Client: The target is an HK97 gp10 family phage protein from Actinomycetes: MPTYETLPRFAADLDRLTLEQRRKFRQTVAAFVEDLRAGGRFRAGLRVKRVQRATGIYELTWSMGTGPAGRATWQYGPARRPDTPHVIWRRIGTHDILTGP

The starting antibody Fv, numbered sequentially along each chain, is: VH: QVQLVQSGAEVKKPGASVKVSCKASGYTIADHDMNWMRQAPGQGLEWMGWIDPQQDSITYADKFQGRVTFTLDTSISTAYMELSRLRSDDTAVYYCARPSFPGNLQLAYWGQGTLVTVSS VL: DVVMTQSPLSLPVTLGQPASISCRSSQSVVSDSGLSYLHWYLQKPGQSPQLLIYLASYRASGVPDRFSGSGSGTDFTLKISRVEAEDVGVYYCMQSLQLPFTFGQGTKLEIK

Predicted structure:
């Protein structure tokens, strides 16, 4: 099972989301974790991409159903369990987080 | 077990091209970056770039831009590095290497190396 | 390009004694998450490099605990608490914060 942690700014970003947006993110994380456990080949709908000017930082994108798409930035961290991926969640919001990913 | 097995040593003349293969086993080659490095005799290591099959993108180090091409053939689980317009200072051992996990930048798995000798 | 400078370049060591290798970067290799994108490799004679330490201080799988890494910012150190015969080879530091990825020039560890 992958492990994770969050940066303080991720917690602050998360507090700015609506209840519906948080529910959508939780559903997205479930899919993300499933793909990460299966070897890290992420399904197309998650639109996992490298952040162009930040080596080692990735973005993840999902549909909110209505309104702007959700986005989160993350990176791999040092393993907390042997041979198990560890994720550091950096930012969450919409495309505006890409100015400070 | 993850393994990267490279093609054998090559001797080339200046101006020629060389294509080094790196056959992967123990994982799905399309799931991970493939990095290429070289090491001239008695010298240190030099990063040449990577191919990222997840992003369908390639990055070449500026020094090699225009002379090097990375390709991937998923049907035979093989990555390739082709270097053109060879010079004597391209004589080196060439390595492929893969990170521990997708997107990790530490190179945990290395091929055995391929010596390319460029001489008149 | 980030220049990685190792010292010493040649390190003769008596078996069982400690060894220490320094790596300095021309600019910080620490990301805003506090992780140092600095890795150590050992290339034994006639072999390809093998990963020893990643992110400055984390041992790769299978690496004995006599190997340790430390440092931050621009100054990093690899230590071997007790050198064994199998530790002979060339040690490289590598940074992966900025493209192109760059290696130090190497430190050759030999048994005297």
């Amino acid at each position: 099972m992958p492990t994770y942690e969050t940066l303080p700014r991720f917690a602050a970003d998360l507090d700015r989301l609506t209840l519906e947006q948080r529910r959508k993110f939780r559903q997205t994380v479930a899919a993300f974790v499933e793909d990460l456990r299966a070897g890290g080949r992420f399904r197309a709908g998650l639109r996992v991409k490298r952040v162009q000017r930040a080596t080692g930082i990735y973005e993840l994108t999902w549909s909110m159903g209505t309104g702007p798409a959700g986005r989160a930035t993350w990176q791999y961290g040092p393993a907390r369990r042997p041979d198990t991926p560890h994720v550091i969640w950096r930012r969450i919001g919409t495309h505006d987080i890409l100015t400070g990913p | 077990q993850v393994q990267l097995v490279q093609s054998g040593a090559e001797v080339k003349k200046p101006g020629a091209s060389v294509k080094v293969s790196c056959k992967a086993s123990g994982y799905t080659i399309a799931d991970h970056d493939m990095n290429w490095m070289r090491q001239a005799p008695g010298q240190g290591l030099e990063w040449m770039g990577w191919i990222d099959p997840q992003q369908d993108s390639i990055t070449y180090a500026d020094k090699f831009q225009g002379r090097v091409t990375f390709t991937l053939d998923t049907s035979i689980s093989t990555a390739y590095m082709e270097l053109s317009r060879l010079r004597s200072d391209d004589t080196a051992v060439y390595y492929c290497a893969r990170p521990s996990f997708p997107g990790n930048l530490q190179l945990a798995y290395w091929g055995q190396g391929t010596l390319v000798t460029v001489s008149s | 390009d980030v220049v990685m400078t190792q010292s010493p370049l040649s390190l003769p060591v008596t078996l069982g004694q400690p060894a220490s290798i320094s790596c300095r970067s021309s600019q910080s290799v620490v990301s805003d998450s506090g992780l140092s994108y600095l890795h150590w490799y050992l290339q034994k004679p006639g072999q390809s490099p093998q990963l020893l330490i990643y992110l400055a201080s984390y041992r790769a799988s299978g690496v004995p605990d006599r190997f340790s890494g430390s440092g931050s910012g621009t100054d990093f150190t690899l230590k071997i608490s007790r050198v064994e015969a199998e530790d002979v080879g060339v040690y490289y530091c590598m940074q992966s914060l900025q493209l192109p990825f760059t290696f130090g020039q190497g430190t050759k560890l030999e048994i005297k």

Consultant: Every structure and binding effect here is computed, not measured.

Client: What happens to binding when the first trial brings in VH Gln55Glu and VH Phe101Arg?

Consultant: It probably deteriorates. Originally, VH Gln55 hydrogen-bonds to the backbone of target Val48 and Arg50, while VH Phe101 rests against target Asp83, Thr84 and Pro85. The variant cannot be placed reliably, and neither edit can be blamed alone.

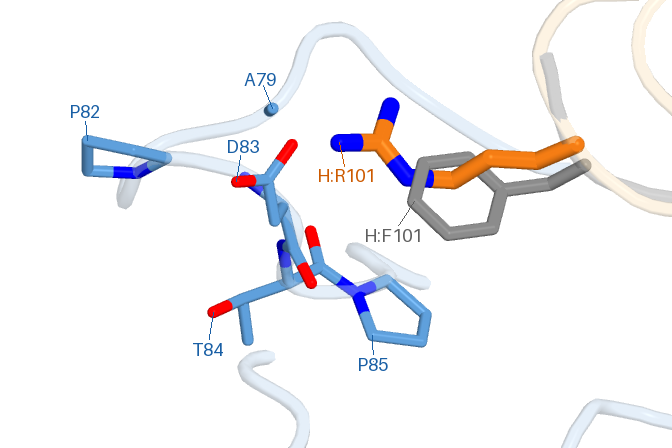
VH Phe101Arg near target Asp83 and Pro85, with the old side chain gray, the new one orange and target residues blue. Each close-up shows one of several predicted models, with close polar atoms joined by dashes; the text follows the consensus of the predictions, so the two can differ.

Client: Suppose someone swaps in VL Asp32Gln. Is that an upgrade?

Consultant: No, the prediction is more of a wash. This CDR-L1 aspartate forms salt bridges with target Arg9 and Arg90, whereas glutamine only grazes the surface. New contacts elsewhere may compensate. The starting design remains the current lead.

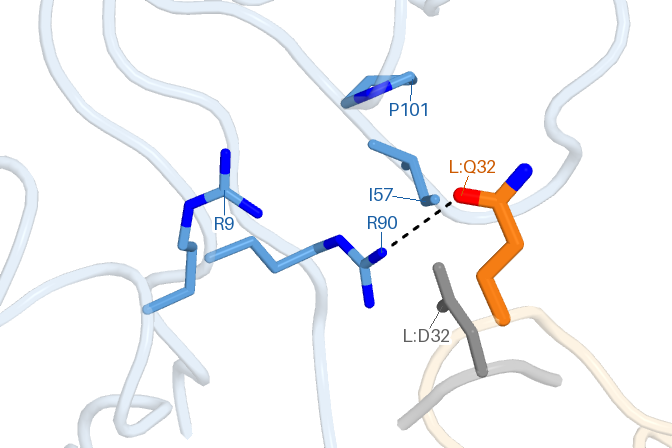
VL Asp32Gln with target Arg9 and Arg90.

Client: Does VL Leu35Trp improve affinity?

Consultant: No, predicted affinity drops sharply. The CDR-L1 leucine lies against target Pro78. With tryptophan, no dependable binding arrangement emerges, perhaps because its double ring is too bulky.

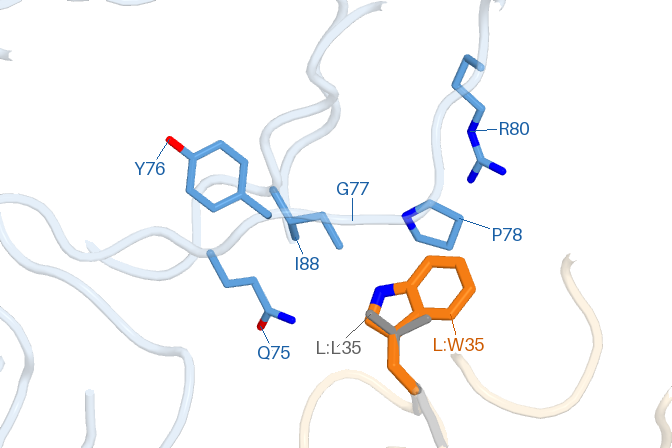
VL Leu35Trp with target Gln75 through Pro78.

Client: What happens with VH Asp33Tyr plus VL Asp32Tyr?

Consultant: Binding probably deteriorates badly. VH Asp33 pairs with target Arg50, and VL Asp32 with target Arg9 and Arg90. The new pose is uncertain, but replacing both charges with large neutral rings plausibly suits these arginines poorly.

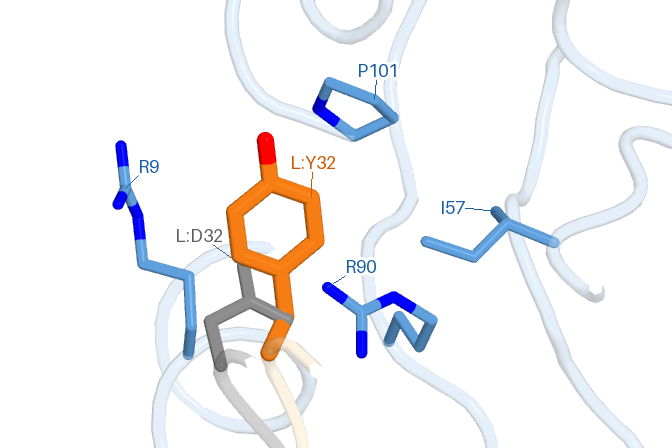
VL Asp32Tyr with target Arg9 and Arg90.

Client: Would VH Gln54Pro with VL Ser33Arg be an upgrade?

Consultant: No, a large predicted downgrade. VH Gln54 only skims the target, while VL Ser33 touches target Leu7 and hydrogen-bonds to target Gln75. The variant has no trustworthy pose. Proline might distort CDR-H2, or arginine might be repelled by nearby target arginines.

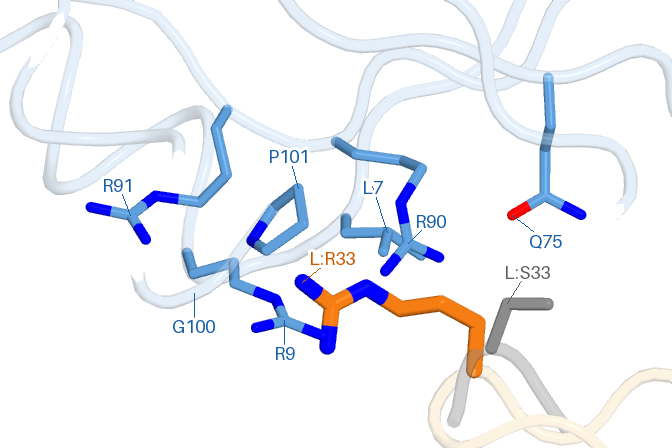
VL Ser33Arg laid onto the earlier pose, with target Leu7, Arg9, Gln75 and Arg90.

Client: Can you tell me whether VH Gly103Leu improves affinity?

Consultant: Yes, predicted affinity improves greatly. This CDR-H3 position keeps its backbone hydrogen bond to target Tyr58, and now also packs against that residue and target Arg50. Leucine likely fills space that glycine leaves empty, burying nonpolar surface. This becomes the current lead.

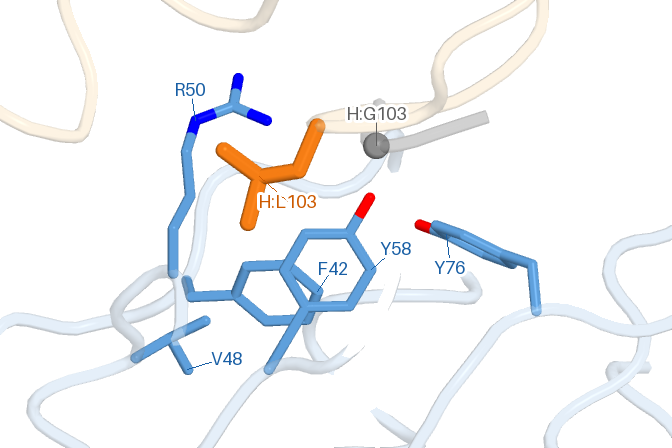
VH Gly103Leu with target Arg50 and Tyr58.

Client: What happens when that lead carries VL Tyr54Val and VL Leu55Arg?

Consultant: Binding probably deteriorates severely. The framework tyrosine hydrogen-bonds to the backbone of target Ala79, whereas valine makes no lasting contact. In CDR-L2, arginine trades leucine's packing against target Pro78 for packing and a hydrogen bond at target Gly77. That apparently cannot offset the losses.

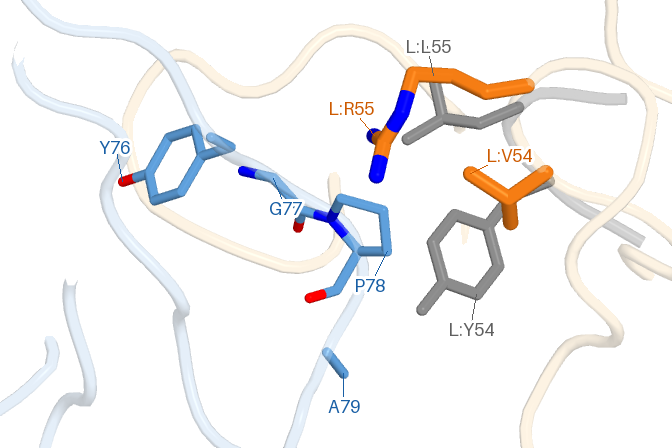
VL Tyr54Val and VL Leu55Arg with target Gly77, Pro78 and Ala79.

Client: Suppose VL Leu35Trp goes into the current lead. An upgrade?

Consultant: No, a steep downgrade is predicted again. Leucine's contact with target Pro78 gives way to an unresolved pose, suggesting that the altered CDR-H3 does not make tryptophan any easier to accommodate.

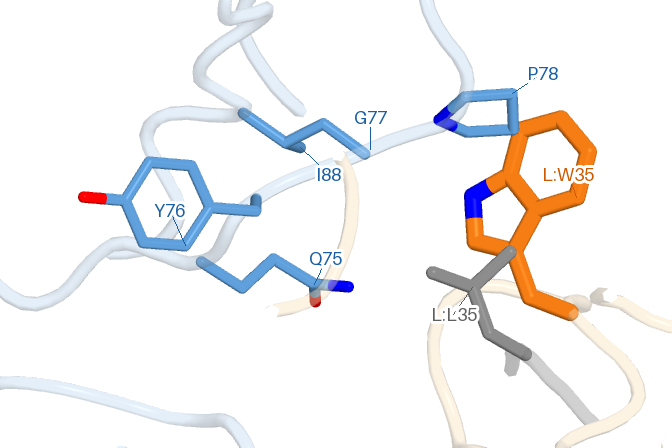
VL Leu35Trp with target Pro78 and Ile88.

Client: Does VH Asn104Trp improve affinity?

Consultant: No, modelled affinity falls a long way. This CDR-H3 asparagine sits against target Tyr76. Tryptophan yields no convincing placement, possibly because it overcrowds the spot.

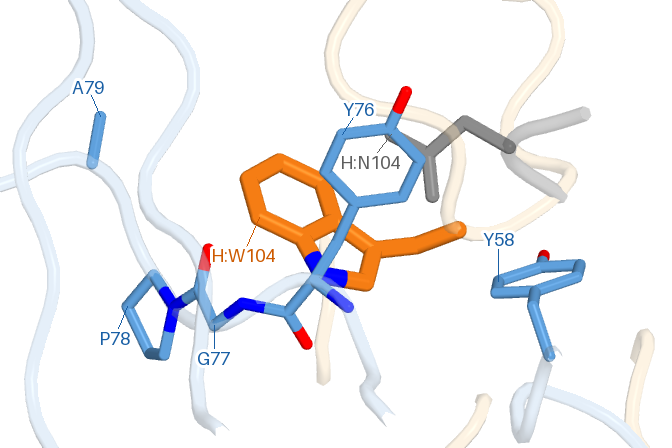
VH Asn104Trp laid onto the earlier pose, with target Tyr58 and Tyr76.

Client: What happens to binding with VL Ser96Val?

Consultant: It probably improves, and this becomes the current lead. Both residues merely brush target Thr55, so direct contacts do not explain the gain. Valine may subtly reshape CDR-L3. Elsewhere, VH Gln55 gains packing against target Arg50, and VL Tyr54 against target Pro78.

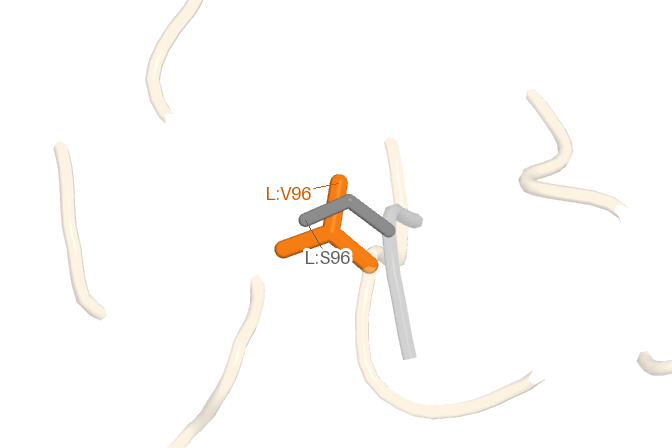
VL Ser96Val, with no target residue close enough to draw.

Client: Would swapping in VH Trp50Asp be an upgrade?

Consultant: No, a major downgrade is expected. Tryptophan lies against target Arg50, and aspartate forms a salt bridge with it instead. VH Asp33 and VH Asp52 already pair with that arginine, so a third acid probably adds less than the broad aromatic face provides.

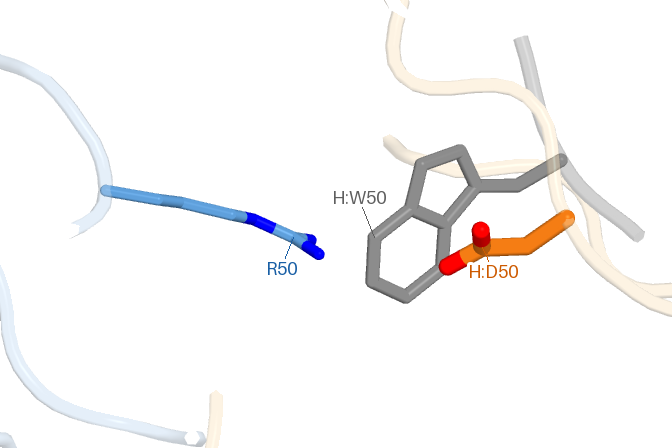
VH Trp50Asp with target Arg50.

Client: Do VH Gln55Trp and VH Phe101Ile together improve affinity?

Consultant: No, computed affinity drops heavily, and the binder shifts position. VH Gln55's hydrogen bonds to target Val48 and Arg50 disappear, with tryptophan instead meeting a patch that includes target Tyr4, Phe10 and Trp89. Isoleucine touches target Gln27 in place of phenylalanine's contacts around target Tyr76 and Pro85. The new contacts seem a poor substitute.

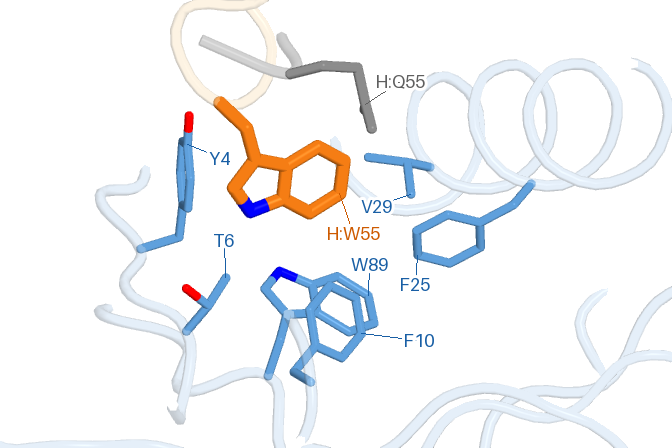
VH Gln55Trp with target Tyr4, Phe10 and Trp89, the old binder laid onto the new pose.

Client: What happens with VL Leu35Ile and VL Tyr37Val?

Consultant: Binding probably deteriorates greatly. Leucine's packing against target Pro78 dwindles to glancing contact, and valine loses tyrosine's contact with target Gly56. Both replacements branch close to the backbone and may lack the shape or reach needed.

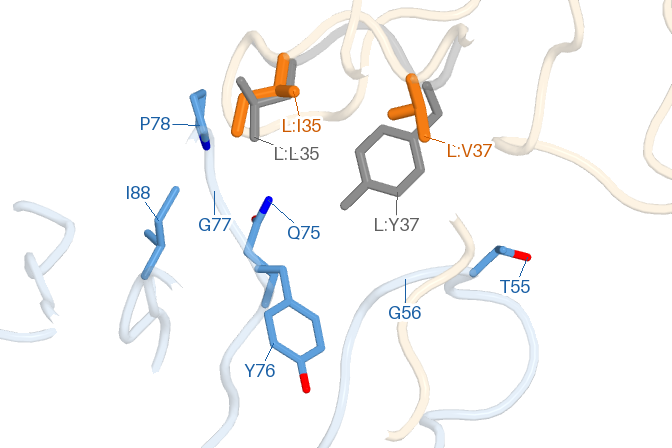
VL Leu35Ile and VL Tyr37Val with target Gly56 and Pro78.

Client: Suppose someone swaps in VH Asn104Gln and VL Ser61Lys. Is that an upgrade?

Consultant: Yes, a predicted upgrade, and both edits join the current lead. Glutamine stays against target Tyr76. In CDR-L2, lysine replaces serine's hydrogen bond to target Asp83 with a salt bridge and packing. That charge pairing plausibly helps, but contacts also change elsewhere, and neither edit is tested alone.

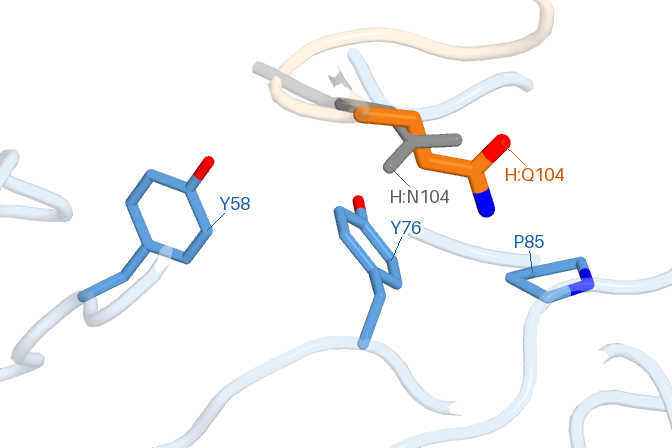
VH Asn104Gln with target Tyr58, Tyr76 and Pro85.

Client: Does VH Gln104Pro with VL Lys61Ser improve affinity?

Consultant: No, expected affinity drops steeply. Proline gives up glutamine's packing against target Tyr76 and scarcely reaches target Gly56, while serine loses the salt bridge to target Asp83. Either loss could matter, as could proline's constraint on the loop.

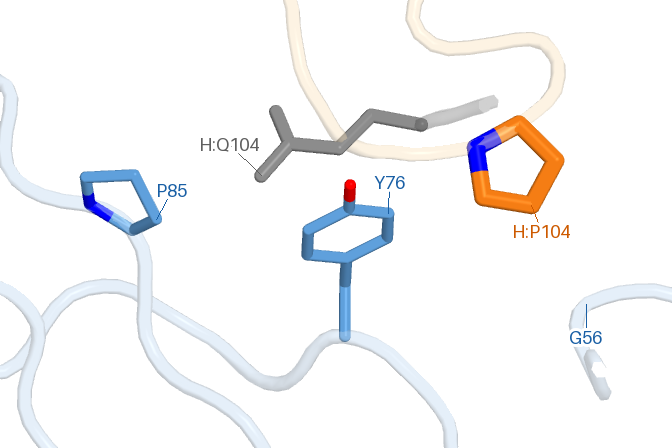
VH Gln104Pro with target Gly56 and Tyr76.

Client: Which design comes out best overall?

Consultant: The one carrying VH Gly103Leu, VH Asn104Gln, VL Ser61Lys and VL Ser96Val, which is predicted to bind far better than the start. Its sequence is: VH: QVQLVQSGAEVKKPGASVKVSCKASGYTIADHDMNWMRQAPGQGLEWMGWIDPQQDSITYADKFQGRVTFTLDTSISTAYMELSRLRSDDTAVYYCARPSFPLQLQLAYWGQGTLVTVSS VL: DVVMTQSPLSLPVTLGQPASISCRSSQSVVSDSGLSYLHWYLQKPGQSPQLLIYLASYRAKGVPDRFSGSGSGTDFTLKISRVEAEDVGVYYCMQVLQLPFTFGQGTKLEIK

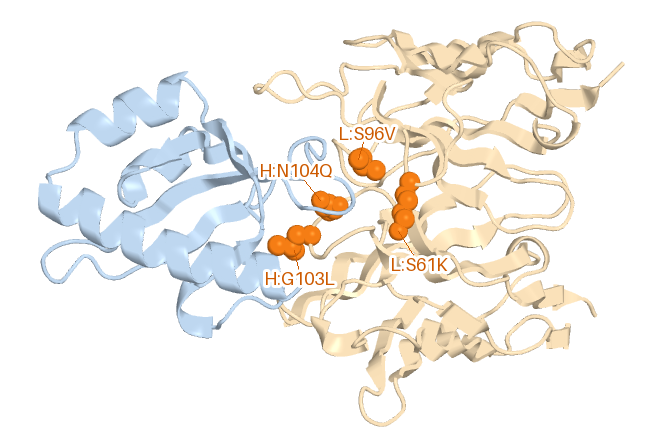
The final complex, target pale blue and binder pale orange, with side chains that differ from the start as orange spheres.

Client: What does this target want from a binder?

Consultant: The predictions favor surrounding target Arg50 with both an aromatic face, VH Trp50, and acids, VH Asp33 and Asp52, while VH Gln55 hydrogen-bonds to the target backbone there. In CDR-H3, they favor hydrophobic VH Leu103 against target Tyr58 and Trp74, the clearest single gain, with aromatic VH Phe101 and a moderately sized amide at VH 104 against target Tyr76.

On VL, they favor Leu35, Tyr54, Leu55 and Tyr58 clustered around target Pro78, and VL Tyr37 reaching target Gly56 and Gln75. Valine suits VL 96, and a positive charge at VL 61 appears to complement target Asp83. VL Asp32 pairs with target Arg90, though glutamine does about as well.

They argue against tryptophan at VL 35 or VH 104, and against trading VH Trp50 for another acid. With less certainty about the individual edits, they also disfavor shrinking VL Tyr37 or VL Tyr54, replacing VH Gln55 and VH Phe101, and putting proline at VH 54 or VH 104.